# Mutating an antibody Fv against COP-associated protein

The binder covered a patch of COP-associated protein, a copper ion-binding protein from Actinomycetota. The patch comprised a cysteine-bearing loop, the start of the following helix, and a neighbouring acidic turn with its flanking strands. All structures and outcomes here were computed, not measured.

Target: MSTTTATVTGMTCGCCVNKVRDKVGALPGVTDVAVDLDSGTVTVDGAPVERQALADAVAAAGFALAD

Starting Fv: VH: EVQLQESGAELVRPGTSVKMSCKAAGYTFISRALGWVKQRPGHGLEWIGDIRRRTRFINYNEKFKGKATLTADTSSSTAYMQLSSLTSEDSALYYCARITRGDTISFDYWGQGTLVTVSA VL: DIVMTQSPASLSASVGETVTITCRASENVDNFLTWYQQKQGKSPQLLVYNANNLGEGVPSRFSGSGSGTQFSLKINSLQPEDFGSYYCQHDYSPPLTFGTGTKLEIK

Modelled complex:
């Protein structure tokens, strides 16, 4: 069980939250995905997630990691 | 205590521009996003846009692109909105408001509003 | 744009009564629905976010419910300070839009 935190740019409203939860939540071992629209912070709980896999899922949702 | 202090009322002529300010206190300004809302009698409330501080993302309502420009100055903890090419339709009360944390765009603290009156 | 329609547009009620205000979205907004209170001559104040979560410091006599396209704000045991206007707002997709408003007058 671990927590991974990343900053995502370009999320405007609730539909963006849904897309991010859908794509990131589908990664193997992920149990929870939390989005803070104010800061752009995405918090991922569950099995460890590699940075590149997270980046790819965020890109599939239509957004980008901001470092 | 969180405070958003907006600049004073403006009486301006059509075709000019106005720049209003929203000074934040009681929280770390750079850490929180601010939005702007227009209120006119008979037209209710309209979202203009918001400025996200951490991601440096500015989100405009398409209806206000070209009309409104959002900026912020971290050193003075102040957000700004400039309205250009003013018409009588721009006469309104304009609020700045802080976006809540979490997965929603809700406004948890509001300024007192800046009244703009565009008069020929 | 998603149109948010509130009903009733105005109502009068007595202190101690329970009232319900409704908000209908023209399209699904899931639970991305917020309620505000605006007292006469004041700025709006957050009441409810994500359809049913009370804002900080909001009395428990306020409650929100609904999802999708139909939402309600319920005020139990009205108090004199509850009169004013109430607005719903969605943030499901751009542009964010506000409801048409409900004016609550205390008899």
């Amino acid at each position: 069980m671990s927590t991974t935190t990343a900053t995502v740019t370009g999320m405007t409203c609730g539909c963006c939250v849904n897309k991010v939860r859908d794509k990131v939540g589908a990664l193997p071992g992920v149990t929870d995905v939390a989005v803070d629209l104010d800061s752009g912070t995405v918090t991922v709980d569950g099995a460890p997630v590699e940075r590149q896999a997270l980046a790819d899922a965020v890109a599939a949702a239509g957004f980008a990691l901001a470092d | 205590e969180v405070q958003l202090q907006e600049s004073g009322a403006e009486l301006v002529r059509p075709g000019t521009s106005v720049k209003m300010s929203c000074k934040a206190a009681g929280y770390t300004f750079i850490s929180r996003a601010l939005g702007w809302v227009k209120q006119r009698p008979g037209h209710g409330l309209e979202w203009i846009g918001d400025i996200r501080r951490r991601t440096r993302f500015i989100n405009y309502n398409e209806k206000f692109k070209g009309k409104a420009t959002l900026t912020a100055d971290t050193s003075s903890s102040t957000a700004y909105m400039q309205l250009s090419s003013l018409t009588s339709e721009d006469s309104a009360l304009y609020y700045c408001a802080r976006i809540t944390r979490g997965d929603t765009i809700s406004f948890d603290y509001w300024g007192q509003g800046t009244l703009v009156t565009v008069s020929a | 744009d998603i149109v948010m329609t509130q009903s009733p547009a105005s109502l009068s009620a007595s202190v101690g009564e329970t009232v319900t205000i409704t908000c209908r979205a023209s399209e699904n907004v899931d639970n991305f629905l917020t309620w505000y209170q605006q007292k006469q001559g004041k700025s709006p104040q957050l009441l409810v976010y994500n359809a049913n979560n009370l804002g900080e410091g909001v009395p428990s006599r306020f409650s929100g419910s609904g999802s999708g396209t139909q939402f309600s704000l319920k005020i139990n045991s009205l108090q004199p300070e509850d009169f004013g206007s109430y607005y719903c707002q969605h943030d499901y997709s751009p542009p964010l839009t506000f409801g048409t408003g409900t004016k609550l007058e205390i008899k």

Numbering runs sequentially along each chain, not by an antibody scheme. Each step was built on and compared with the best design so far, the incumbent.

## Step 1: heavy-chain S31A/R54K, light-chain F32Y

Heavy-chain S31 grazed target D38, heavy-chain R54 rested against target S39, and light-chain F32 lay over target G14 and N18. Carrying these mutations, the binder was predicted to bind more readily and became the incumbent.

A31 and K54 kept their predecessors' contacts, while Y32 added hydrogen bonds to target N18 and the G14 backbone. A hydroxyl plausibly suits this polar helix end, though the mutations were not tested separately.

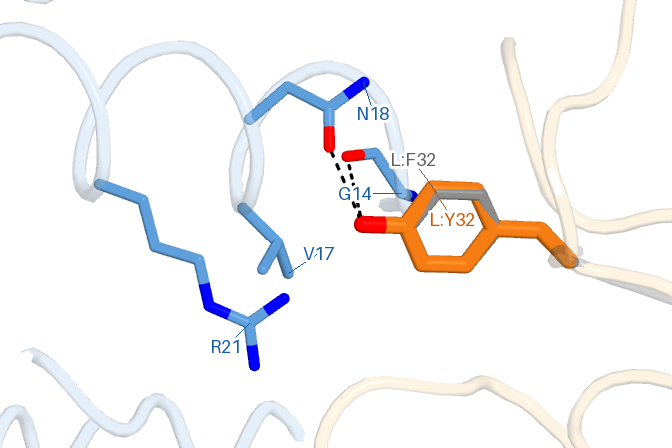
Light-chain F32Y beside target G14, V17, N18 and R21, with the old side chain gray, the new one orange and target residues blue. Throughout, dashed lines are the polar contacts of just the one model drawn; the text goes by what most predictions agree on, which may be fewer bonds.

## Step 2: heavy-chain I105Y

I105, in CDR-H3, sat against target L37. In the presence of I105Y, predicted binding appeared greatly diminished, and the incumbent stood.

The variant could not be placed reliably on the target. Tyrosine may have been too bulky for the space beside L37.

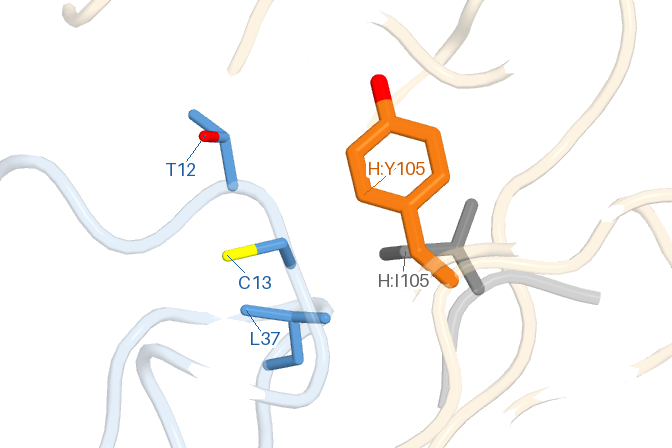
Heavy-chain I105Y with target T12, C13 and L37.

## Step 3: heavy-chain A31S/R101K, light-chain S93E

Heavy-chain A31 brushed target D38, heavy-chain R101 formed a salt bridge with target D36, and light-chain S93 skimmed target C13 and C15. Computed binding stayed about level, so the mutations were not kept.

K101 paired with both D36 and D38, while S31 and E93 remained peripheral. Lysine apparently could stand in for arginine at the acidic turn.

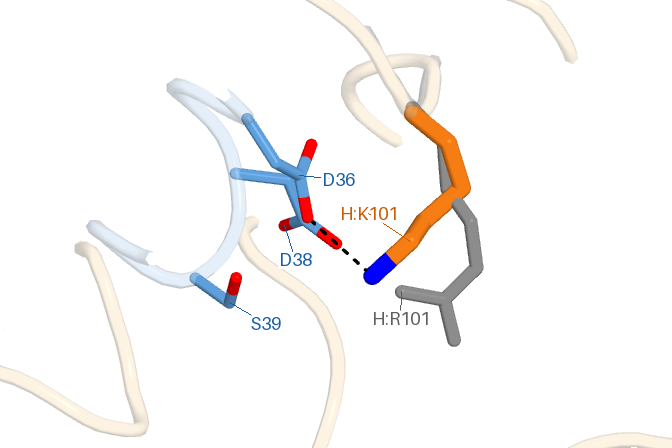
Heavy-chain R101K with target D36, D38 and S39.

## Step 4: heavy-chain R101I/I105A, light-chain D91T

Heavy-chain R101 and I105 met target D36 and L37, respectively, and light-chain D91 shared a backbone hydrogen bond with target G14. With these mutations, the binder was predicted to grip far worse and was set aside.

Neither I101 nor A105 held a stable contact, and T91 only grazed target N18. The pose shifted, breaking hydrogen bonds from heavy-chain R52 to target M11 and heavy-chain D103 to target V35. No single mutation could be blamed.

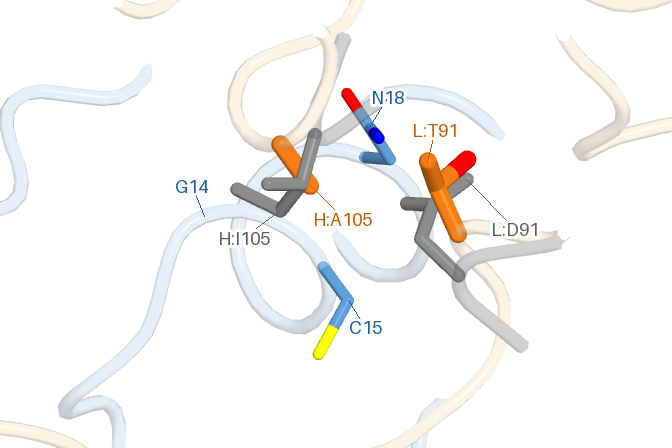
Light-chain D91T and heavy-chain I105A near target G14, C15 and N18, with the old binder overlaid on the new pose.

## Step 5: heavy-chain R52Q/T55Y, light-chain D91L

Heavy-chain R52 hydrogen-bonded to the backbone of target M11, T12 and L37. Heavy-chain T55 touched target T9, and light-chain D91 bonded to target G14. In this model, the combination left the binder much worse at binding, and it was dropped.

No dependable pose emerged. Glutamine probably could not match arginine's reach across the two target loops, but the other mutations may also have contributed.

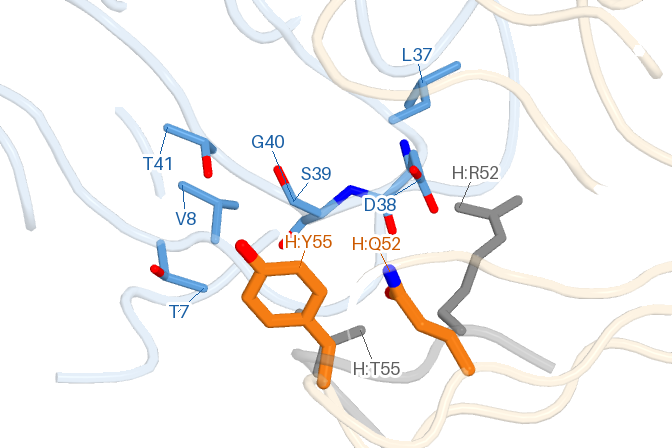
Heavy-chain T55Y/R52Q overlaid on the incumbent's pose, near target T7, V8, L37, D38, S39, G40 and T41.

## Step 6: heavy-chain N59K/G102H/D103A

N59 touched target T12, and the G102 backbone bonded to target D36 and L37. D103 contacted target V17, formed a salt bridge with R21 and paired backbones with V35. Thus mutated, the binder was expected to bind far less readily, and the incumbent remained.

Its placement was uncertain. Histidine might have crowded a close backbone approach, and alanine cannot form a salt bridge, but these effects were not separable.

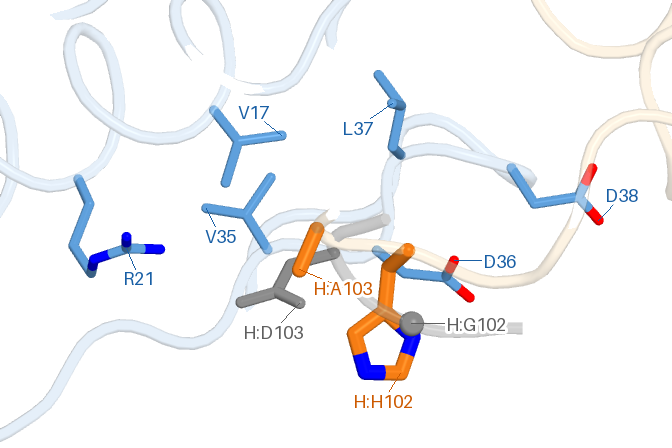
Heavy-chain D103A/G102H with target V17, R21, V35, D36, L37 and D38.

## Step 7: heavy-chain I105R

I105 made a hydrophobic contact with target L37. With arginine present, modelled binding appeared diminished, and the mutation was discarded.

R105 hydrogen-bonded to the target T12 backbone, and light-chain D91 gained contact with target C13. However, heavy-chain R52 lost its bond to T12, while heavy-chain K54 and T55 left target S39 and T9. The long, charged side chain seemed to displace useful contacts.

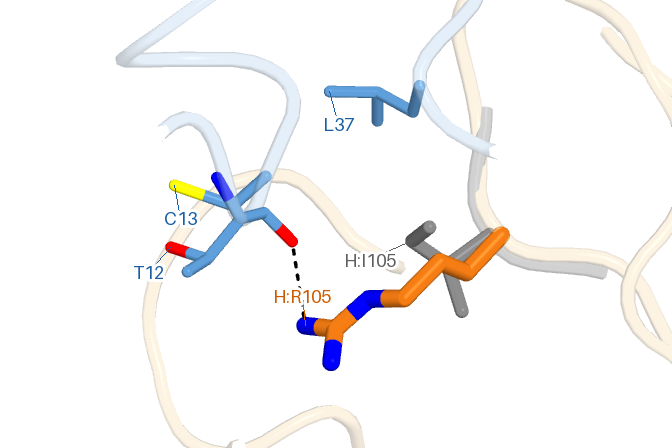
Heavy-chain I105R with target T12, C13 and L37.

## Step 8: heavy-chain D103E

D103 lay against target V17, with its carboxylate at R21 and its backbone paired with V35. Predicted binding went down with D103E, leaving the incumbent in place.

E103 retained the salt bridge and V17 contact and still bonded to V35, but no longer backbone to backbone. The extra methylene likely disturbed that pairing, so charge alone seemed insufficient.

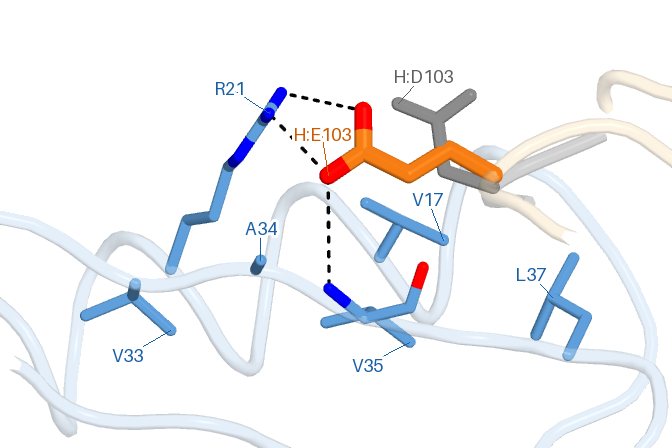
Heavy-chain D103E with target V17, R21, V33, A34, V35 and L37.

## Step 9: heavy-chain A33G

A33, in CDR-H1, hydrogen-bonded through its backbone to target D38. With A33G, the binder was predicted to grip better, and it became the incumbent.

G33 kept the bond. Heavy-chain R52 now nestled against target T12 and D38, and heavy-chain I99 against D38, although heavy-chain R32 lost its salt bridge to D38. Removing the methyl group may have let that aspartate settle closer.

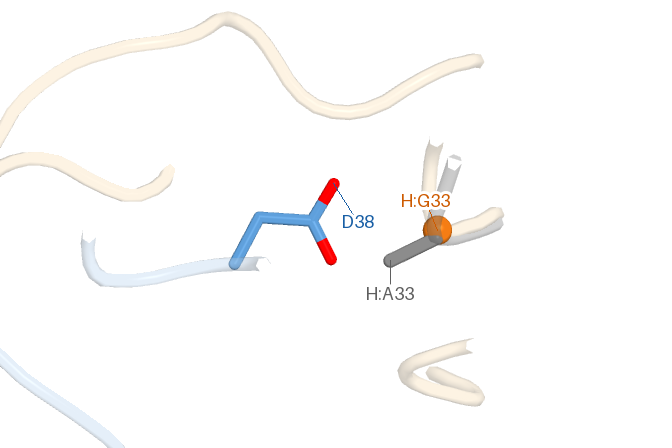
Heavy-chain A33G with target D38.

## Step 10: heavy-chain R101I/I105L, light-chain S93R

In this incumbent, heavy-chain R101 only brushed target D36. Heavy-chain I105 rested against target L37, and light-chain S93 skimmed target C13 and C15. In the model, these mutations left binding about the same, and none was retained.

I101 and R93 stayed marginal, L105 lightly touched target T12, C13 and L37, and light-chain Y32 gained a hydrogen bond to target R21. Leucine's similar size and hydrophobicity may explain its tolerance, though offsetting effects were possible.

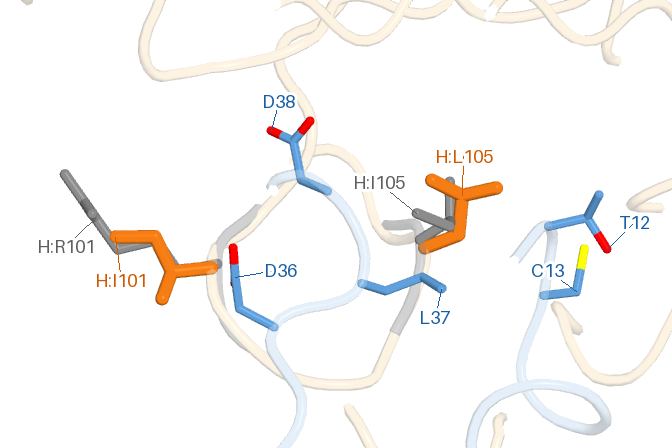
Heavy-chain I105L/R101I with target T12, C13, D36, L37 and D38.

## Step 11: heavy-chain D103Y

D103 contacted target V17, salt-bridged to R21 and paired backbones with V35. Bearing D103Y, the binder was predicted to bind less readily and was not advanced.

Y103 kept the backbone pairing and lay against V17 and R21, but the salt bridge was gone. Heavy-chain R53 gained contacts with target L37, D38 and S39, while heavy-chain R52 and K54 released target M11 and S39. Together with D103E, this suggested that both aspartate's charge and its length mattered.

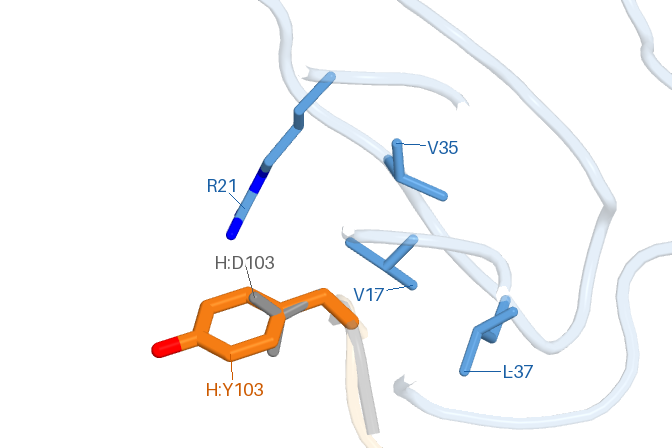
Heavy-chain D103Y with target V17, R21, V35 and L37.

## Step 12: heavy-chain R52L

R52, in CDR-H2, bonded to the backbone of target M11, T12 and L37 and pressed against T12 and D38. In the presence of R52L, computed binding appeared sharply diminished, and the incumbent stood.

L52 only grazed those residues, and new contacts from heavy-chain R53 to target D38 and S39 did not compensate. Leucine's side chain cannot donate hydrogen bonds to backbone carbonyls, which probably explained the loss.

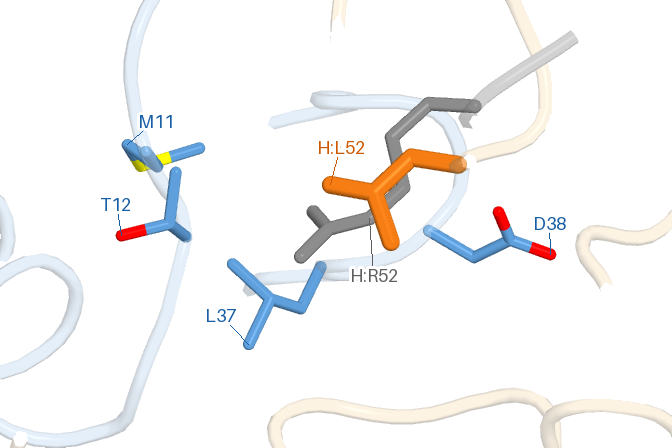
Heavy-chain R52L with target M11, T12, L37 and D38.

## Step 13: heavy-chain I105N

I105 still leaned against target L37. Predicted binding fell steeply with I105N, which was rejected.

No trustworthy pose was obtained. Asparagine is compact but polar, so the position appeared to need hydrophobicity as well as moderate size.

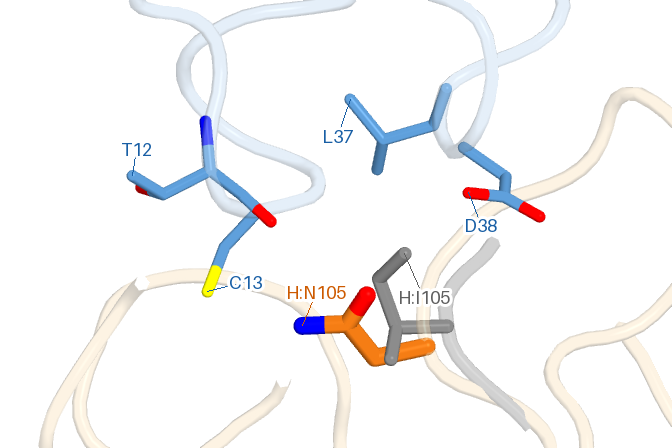
Heavy-chain I105N overlaid on the incumbent's pose, near target T12, C13, L37 and D38.

## Step 14: heavy-chain A31S

A31 made only glancing contact with target D38. With A31S, the binder was expected to grip about the same, and alanine stayed.

S31 was equally peripheral, suggesting that S31A had contributed little in step 1.

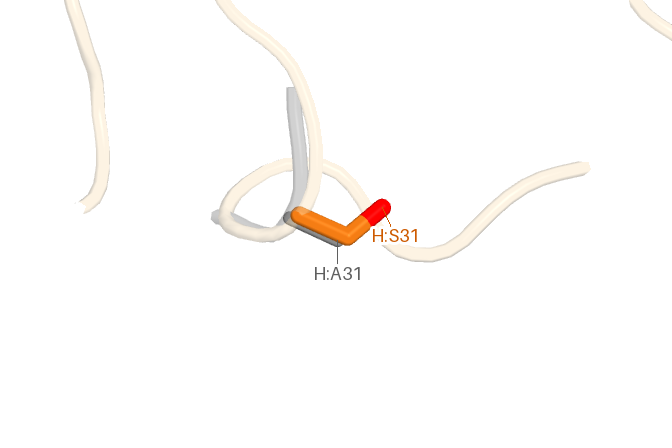
Heavy-chain A31S, with no target residue close enough to draw.

## Step 15: heavy-chain R32E

R32 had only slight contact with target D38 in this incumbent. In the model, R32E left the binder far worse at binding, and it was dropped.

The pose was unresolved. So faint a contact could hardly explain the drop, but reversing the charge may have repelled target D36 and D38.

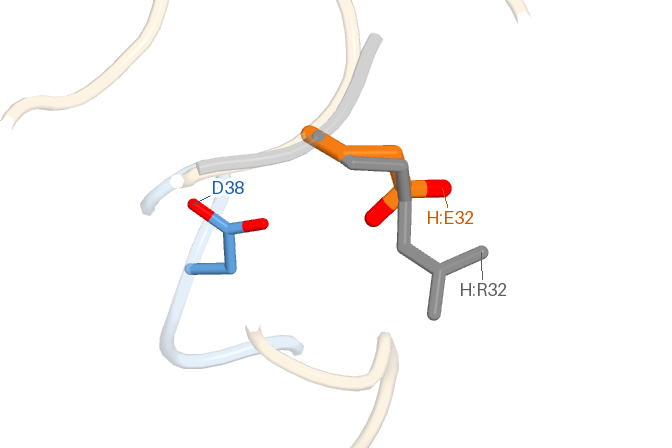
Heavy-chain R32E overlaid on the incumbent's pose, near target D38.

## Step 16: heavy-chain T100I

T100, in CDR-H3, just brushed target D38. Carrying T100I, the binder was predicted to bind more readily and became the incumbent.

I100 remained marginal, and heavy-chain R52 lost its hydrogen bond to target L37. The contacts did not explain the gain.

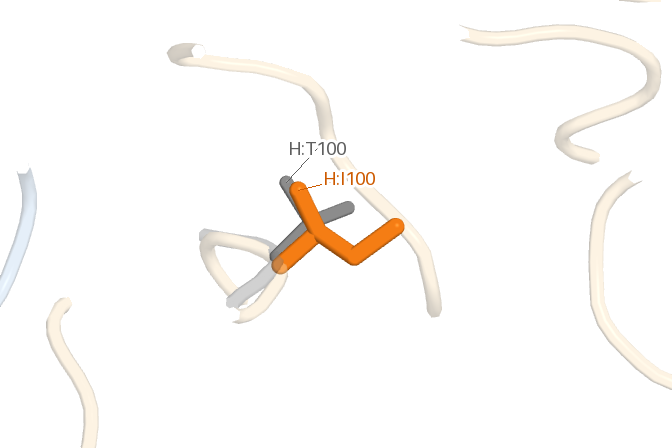
Heavy-chain T100I, with no target residue close enough to draw.

## The resulting design

The best design carried heavy-chain S31A/A33G/R54K/T100I and light-chain F32Y. It was predicted to bind far better than the starting Fv, with a confidently modelled interface.

Final Fv: VH: EVQLQESGAELVRPGTSVKMSCKAAGYTFIARGLGWVKQRPGHGLEWIGDIRRKTRFINYNEKFKGKATLTADTSSSTAYMQLSSLTSEDSALYYCARIIRGDTISFDYWGQGTLVTVSA VL: DIVMTQSPASLSASVGETVTITCRASENVDNYLTWYQQKQGKSPQLLVYNANNLGEGVPSRFSGSGSGTQFSLKINSLQPEDFGSYYCQHDYSPPLTFGTGTKLEIK

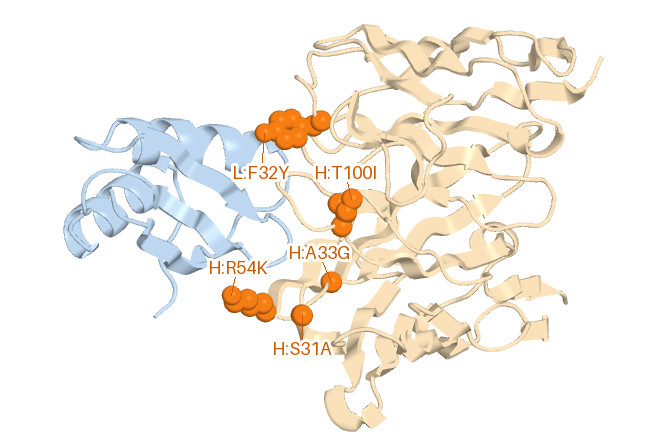
The final complex, with the target pale blue, the binder pale orange and side chains differing from the start as orange spheres.

## What the predictions favored

On the heavy chain, the predictions favored arginine at 52 to bond with the target M11 and T12 backbone, aspartate at 103 to engage target R21 and V35, and a medium aliphatic side chain at 105 beside target L37. Glycine at 33 suited target D38, and isoleucine at 100 helped for unclear reasons. Heavy-chain G102 supplied backbone bonds to the acidic turn but was never mutated alone.

On the light chain, Y32 offered a ring and hydroxyl to target G14 and N18, while D30, D91, Y92 and P94 covered the helix start and cysteines. Heavy-chain 31 and 101 and light-chain 93 appeared tolerant of some substitutions.

The predictions argued against an acidic residue at heavy-chain 32, leucine at 52, a longer or uncharged side chain at 103, and bulky, polar or charged residues at 105. New contacts did not pay when they came at the expense of these anchors.